Mutational analysis of a nanobody designed against a glutaredoxin

The target was a glutaredoxin from Eubacteriales, possibly a single domain of the protein: MKKVIMYGSPMCGDCVEAKKVLEAEQIRYGYVDVTAGMAHLKKFLNLRDNRPEFDAVKAEGKIGIPCFVVDDKDLYIMLPEDLDVLR

The starting binder was a nanobody of 119 residues: EVQLVESGGGVVQPGGSLRLSCAASGSMYDINVIAWYRQAPGKQRELVALINSDGGTTSADSVKGRFTISRVNAKDTVYLQMNSLRPEDTALYYCYMERRRRFFQRIYWGQGTLVTVSS

Predicted complex (target, then binder):
Amino acid sequence: MKKVIMYGSPMCGDCVEAKKVLEAEQIRYGYVDVTAGMAHLKKFLNLRDNRPEFDAVKAEGKIGIPCFVVDDKDLYIMLPEDLDVLR
Amino acid sequence: EVQLVESGGGVVQPGGSLRLSCAASGSMYDINVIAWYRQAPGKQRELVALINSDGGTTSADSVKGRFTISRVNAKDTVYLQMNSLRPEDTALYYCYMERRRRFFQRIYWGQGTLVTVSS
Repeated sequence: MKKVIMYGSPMCGDCVEAKKVLEAEQIRYGYVDVTAGMAHLKKFLNLRDNRPEFDAVKAEGKIGIPCFVVDDKDLYIMLPEDLDVLR
Repeated sequence: EVQLVESGGGVVQPGGSLRLSCAASGSMYDINVIAWYRQAPGKQRELVALINSDGGTTSADSVKGRFTISRVNAKDTVYLQMNSLRPEDTALYYCYMERRRRFFQRIYWGQGTLVTVSS
């Protein structure tokens, strides 16, 4: 079973829908609400500032949520189409 | 499944021009983001240019005014026009595409085409 950390916000529709998918597929995940406070926001910004997976999102001027970090290694912006990478 | 094949790389003198092409094996109509990346020997891969679904483009500062990204959906093809080439532009150039459907994402990478700028 993989360690999945989801970064998102209840104000983000894609994040709300992604949570529904993970729960329907019985995928366990930890949730970091990036809008809950400064500590959570800083944790997300450290990822966004340092991971190359955010290059396109930054170029578009978008936030980059939902974001999924798997086993502290692989990072996906939005849900990957192959959900098995999260299991 | 979409497969990407780059072409148009080669050897060129400083100040020269090259046009890179990226042919997609599937339709690009639902591709939201298209980009070119490059990786020079001993360096990290870097974003060169990007075009989003509304046609907006962004370029790295190092290539602004010299490189232009474009897409032709009817041909399922993406181009990178590279002008005023410099030795520091020498790198392996990769085509990159993102498909975004609702809250899902799929990423596609090409295999790369080599650009060498030397006297």

The site combined acidic target residues (D14, E17, D55, E60 and E81) and the basic K62 with nonpolar ones (A18, V21, A56, A59, I77 to P80, and L83). In the starting complex, the binder's third complementarity-determining loop, CDR3, formed backbone hydrogen bonds with target L79 through F103 and Q105, while CDR2 lay against target A56 and A59. Numbering runs sequentially along each chain and follows no antibody scheme.

All structures and binding outcomes were computed, and none was measured in an assay. In each round, a script applied mutations to the best design so far, termed the reference.

The first round introduced L50F+F103L+F104V. Binder L50 had touched target A56 and A59, F103 had touched D14, E17, V21 and L79, and F104 had touched L79, E81 and L83. By the model's reckoning, the variant was a far weaker binder than the starting design. It could not be placed reliably on the target. Removing both aromatic rings from CDR3 may have cost too much packing, although no mutation was tested alone.

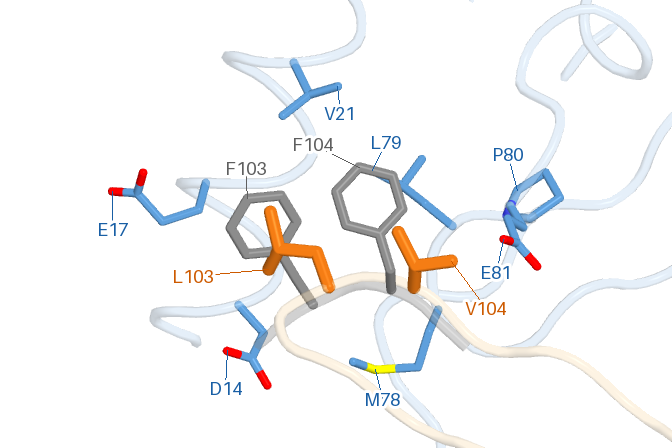
F103L+F104V near target D14, E17, V21 and M78 to E81, with old side chains in gray, new ones in orange and target residues in blue. In every panel, a dashed line is a polar contact in that particular model; some don't hold up in repeat predictions, and the text doesn't count them.

The second round applied L50K+F103V to the starting design, again replacing the leucine beside target A56 and A59 and the phenylalanine beside D14, E17, V21 and L79. The predicted outcome for binding was an improvement, and the variant became the reference. K50 formed a salt bridge with target E60, despite lying near K62, while V103 kept the backbone bond and fitted against D14, E17, A18 and M78. Binder R100 switched its salt bridge from target E60 to D14, and R106 lost its bridge to E81. Either the new charge or the smaller side chain could have supplied the gain.

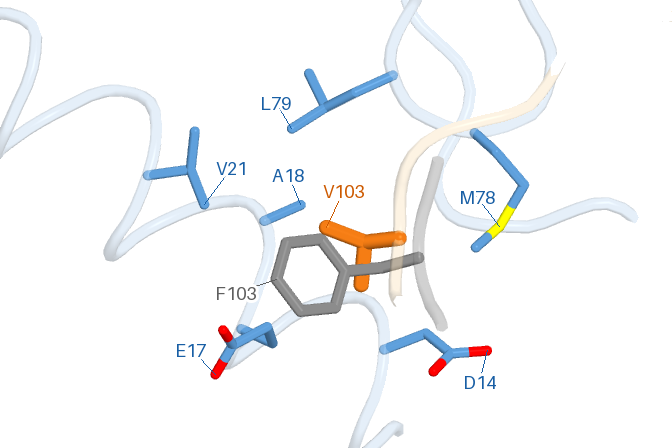
F103V among target D14, E17, A18, V21, M78 and L79.

In the third round, R100V+R102S removed two CDR3 arginines. R100 had paired with target D14 and rested on M78, and R102 had paired with E17. The variant was predicted to bind worse and was discarded. V100 made no lasting contact, S102 only grazed M78, and binder Q105 lost its hydrogen bond to the backbone of target I77. Short, neutral side chains probably could not replace the arginines at this acidic helix.

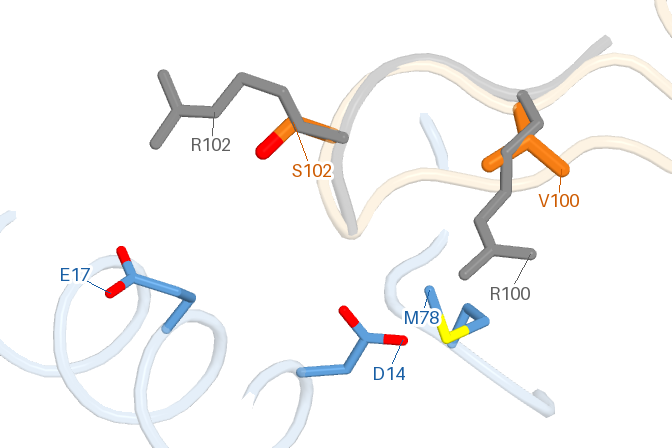
R100V+R102S with target D14, E17 and M78.

The fourth round, R99K+R100L, altered the arginines paired with target E81 and D14, respectively. The model judged this variant a much weaker binder than the reference and gave no dependable structure for the complex. Leucine cannot form a salt bridge, which may explain the decline, though lysine's shorter reach could also have contributed.

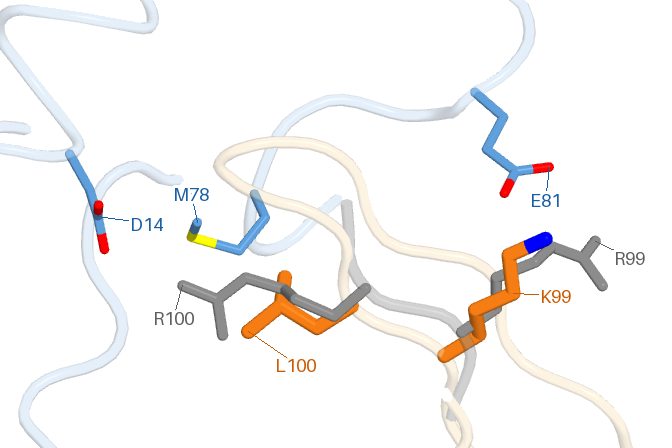
R99K+R100L with target D14, M78 and E81.

A single mutation, V103Q, was made in the fifth round, at the valine lying against target D14, E17, A18 and M78. The outcome was a decline in computed binding. Glutamine retained E17, A18 and the backbone bond to L79, but not D14 or M78. Binder R102 also lost its bridge to E17, and F104 its contact with V21, suggesting that the longer, polar side chain disturbed its neighbours.

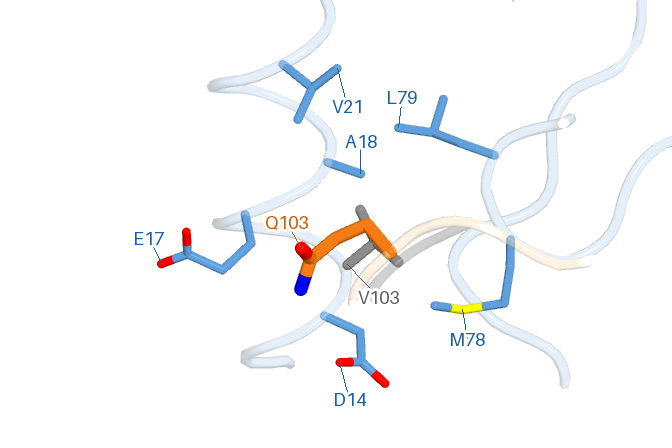
V103Q among target D14, E17, A18, V21, M78 and L79.

The sixth round tested Y96D+R100K+R102N, replacing a tyrosine that touched target A56 and the arginines paired with D14 and E17. This variant was expected to bind far worse. Its position on the target was uncertain, but adding an acid while removing a positive charge plausibly made CDR3 a poorer match for an acidic site.

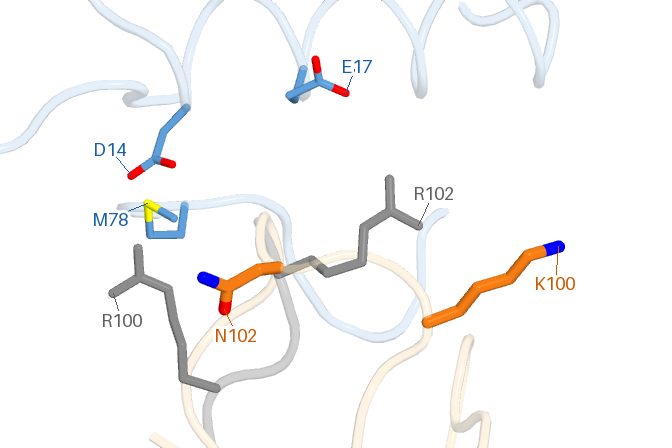
R100K+R102N with target D14, E17 and M78.

In the seventh round, V103I added one carbon to the valine contacting target D14, E17, A18 and M78. According to the model, the variant was a weaker binder than the reference. Isoleucine kept those contacts and also packed against V21 and L79, but binder F104 lost its hold on V21. The extra bulk may have competed with the adjacent phenylalanine, so wider contact by one residue need not benefit the whole interface.

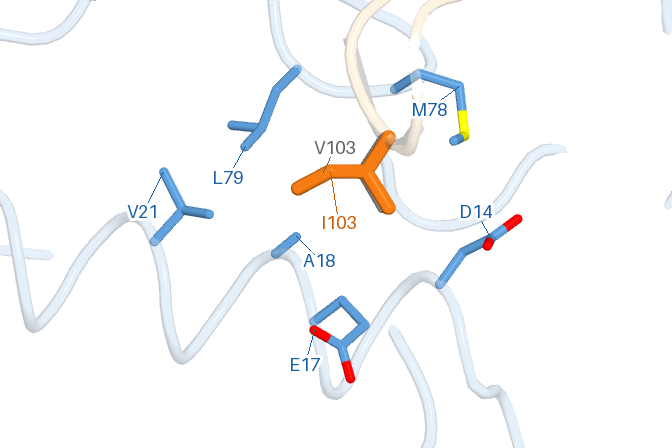
V103I among target D14, E17, A18, V21, M78 and L79.

The eighth round brought I34V+V103F+Q105R. I34 in CDR1 had no stable partner, V103 lay between the target's D14 helix and M78, and Q105 touched M78 and bonded to the backbone of I77 and L79. The predicted outcome was a large decline in binding. V34 remained out of contact and R105 preserved the glutamine's interactions, but F103, though still bonded to L79, packed only against E17. Binder R100 left M78, and R102 lost its bridge to E17. Crowding at position 103 was a plausible but unproven cause.

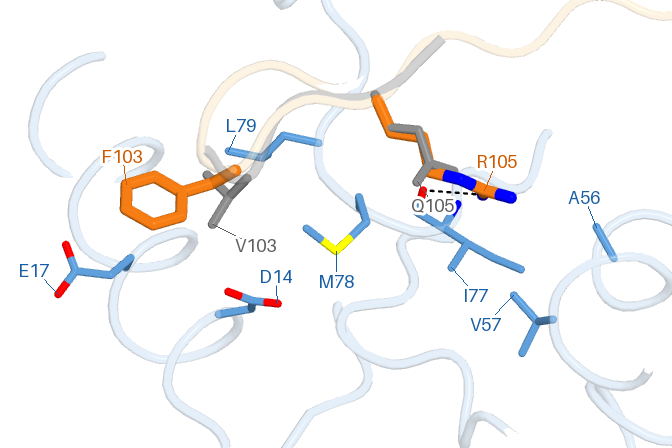
V103F+Q105R with target D14, E17, A56, V57 and I77 to L79.

The ninth round combined V103F+F104M+R106S. Besides the valine next to target D14 and M78, it replaced F104, which covered V21, L79, E81 and L83, and R106, which leaned on E81. Here the prediction was much poorer binding, with no trustworthy arrangement of the complex. Added bulk at 103 and loss of the ring at 104 may both have spoiled the fit.

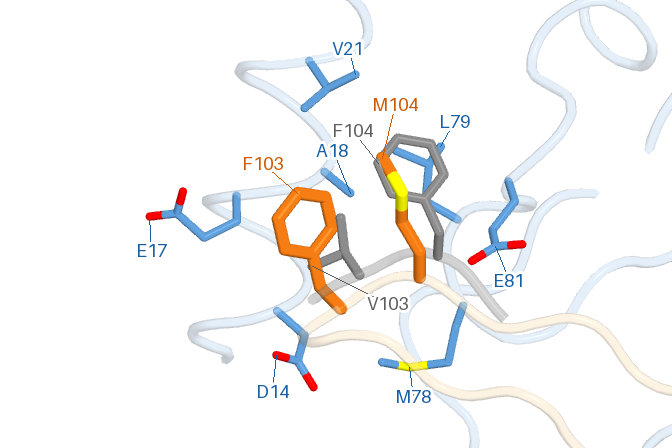
V103F+F104M with target D14, E17, A18, V21, M78, L79 and E81.

In the tenth round, R100I+R106Y replaced one arginine contacting target D14 and M78 and another contacting E81. By the model's estimate, the variant was a far weaker binder than the reference. New contacts could not be assigned, but the loss of two positive charges beside target acids offered a likely explanation.

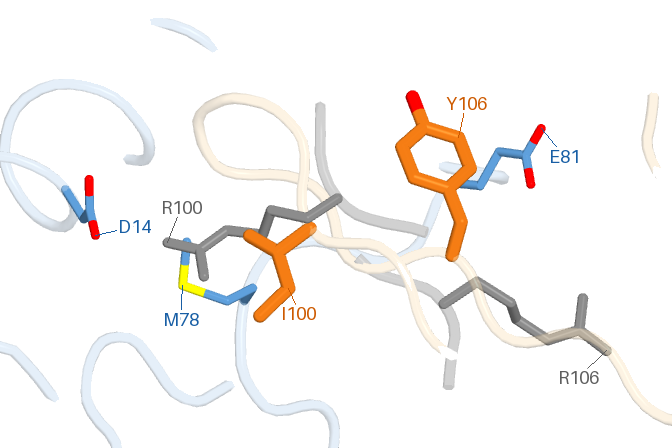
R100I+R106Y with target D14, M78 and E81.

The eleventh round introduced R100K+V103N+F104M at residues that together spanned the target from D14 and V21 to M78 and L83. The outcome was a steep fall in predicted binding, and no convincing binding mode emerged. Because the charge was conserved, altered shape and polarity were the more probable causes.

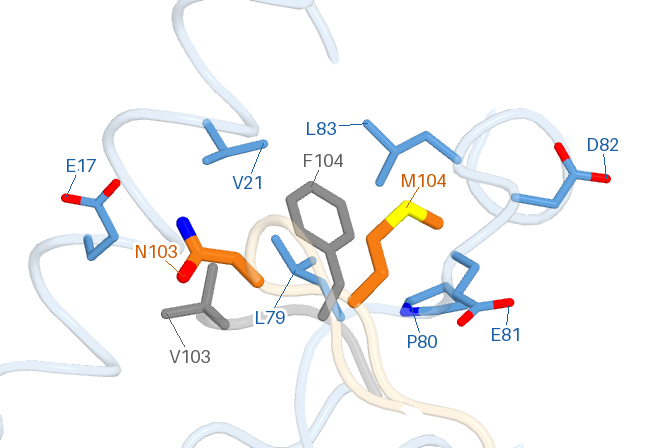
V103N+F104M, with the variant laid onto the reference pose, near target E17, V21 and L79 to L83.

The twelfth round, still working from the L50K+F103V design, tested R106K at the arginine resting against target E81. The variant was predicted to bind better and became the reference. Lysine rested against the same residue, so the contacts did not explain the gain, although it could be assigned to this mutation alone.

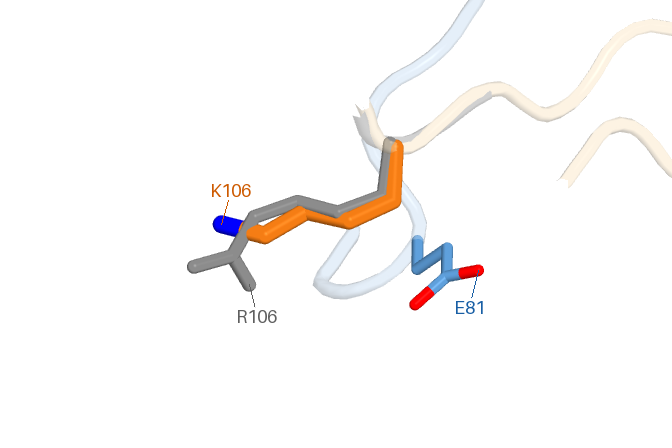
R106K beside target E81.

In the thirteenth round, Y96E+R102I+K106R changed the tyrosine on target A56, the arginine paired with E17 and the lysine on E81. The model rated the variant a much weaker binder than the reference and could not settle on its placement. The mutations undid the preceding gain and made CDR3 less positive, which probably reduced its attraction to the site.

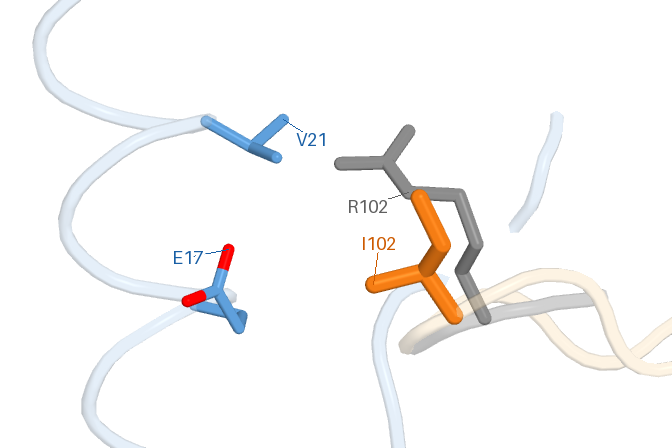
R102I beside target E17 and V21.

The fourteenth round applied I34M+K50L+S53K. Neither I34 nor S53 had a persistent target contact, whereas K50 paired with target E60 close to K62. The computed outcome for binding was an improvement, and this variant became the reference. The restored L50 packed against A56 and E60, binder T58 regained its packing and hydrogen bond with A59, and framework Y37 lost its contacts with A56, A59 and E60. Better seating of CDR2 and relief of repulsion from K62 may have outweighed the lost salt bridge. M34 and K53 stayed out of steady contact but could have acted indirectly.

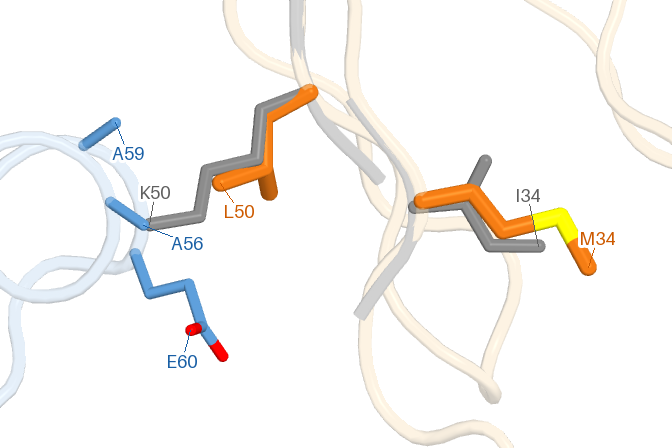
I34M+K50L, with the old binder laid onto the new pose, and target A56, A59 and E60.

The fifteenth round tested V33P+V103T+Q105T. V33 in CDR1 had only brushed target E60, V103 had touched D14, E17 and M78, and Q105 had lain along I77 to L79. The variant was expected to bind far worse. P33 packed against E60 and both backbone bonds to L79 survived, but T103 packed only against E17 and T105 lacked the bond to I77. Binder R100 moved from M78 to E60. The backbone pairing apparently needed support from the side chains.

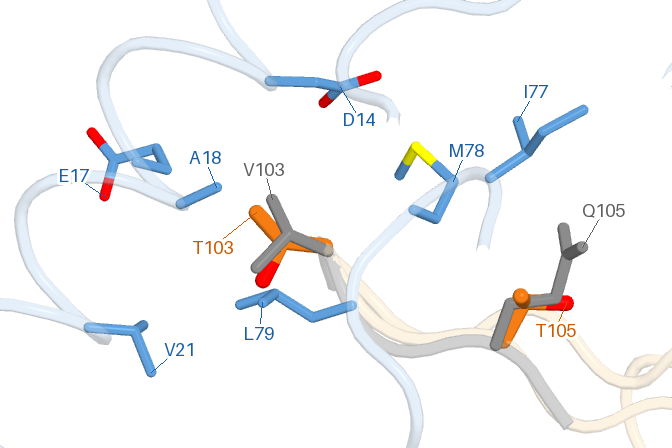
V103T+Q105T with target D14, E17, A18, V21 and I77 to L79.

In the sixteenth round, Y96Q replaced the tyrosine touching target A56. By the model's reckoning, the variant was about as good a binder as the reference, which was retained. Q96 had no stable contact, but binder R100 regained its bridge to target D14, and binder E98 no longer sat near the like-charged E60. Either these shifts offset the loss or the tyrosine contributed little.

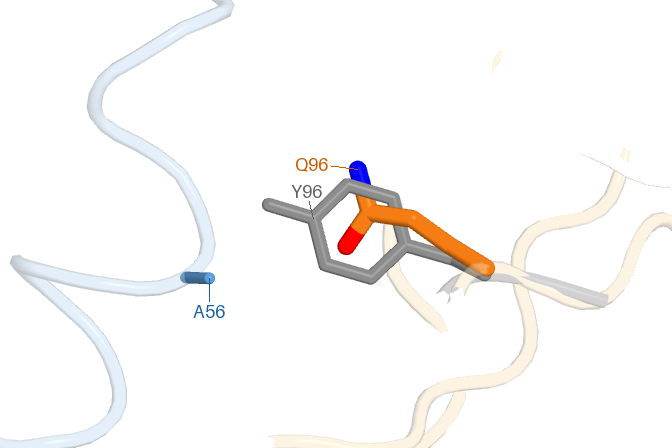
Y96Q beside target A56.

The best design overall came from the fourteenth round and differed from the start by I34M+S53K+F103V+R106K, position 50 having returned to leucine. Its interface was modelled with confidence, and it was predicted to bind far better than the starting nanobody.

Its sequence was: EVQLVESGGGVVQPGGSLRLSCAASGSMYDINVMAWYRQAPGKQRELVALINKDGGTTSADSVKGRFTISRVNAKDTVYLQMNSLRPEDTALYYCYMERRRRVFQKIYWGQGTLVTVSS

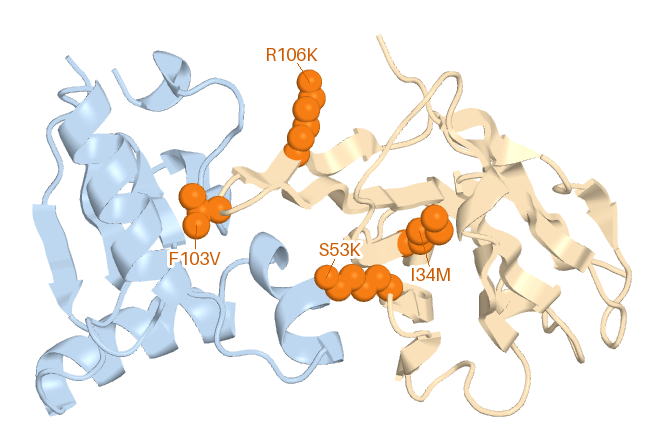
The final complex, with the target in pale blue, the binder in pale orange and side chains differing from the start as orange spheres.

Taken together, the predictions favored a binder whose CDR3 pairs with the backbone of target L79 through positions 103 and 105. Position 103 was best served by a compact, nonpolar valine, since isoleucine and glutamine each lowered predicted binding. The favored loop also kept an aromatic F104 over target V21, L79 and L83, and a Q105 able to reach the backbone of I77, although these were only changed alongside other positions. On the flank, binder L50 and T58 covered the helix bearing target A56, A59 and E60.

The predictions also favored positive side chains around this core: binder R99 and R101 paired with target E81, R102 with E17, and R100 lay over M78, while lysine was preferred to arginine at 106. Position 96 tolerated neutral glutamine. The changes to avoid, judged largely from combined mutations, were acids at 96, replacement of R100 or R102, loss of the ring at 104, and larger or polar side chains at 103.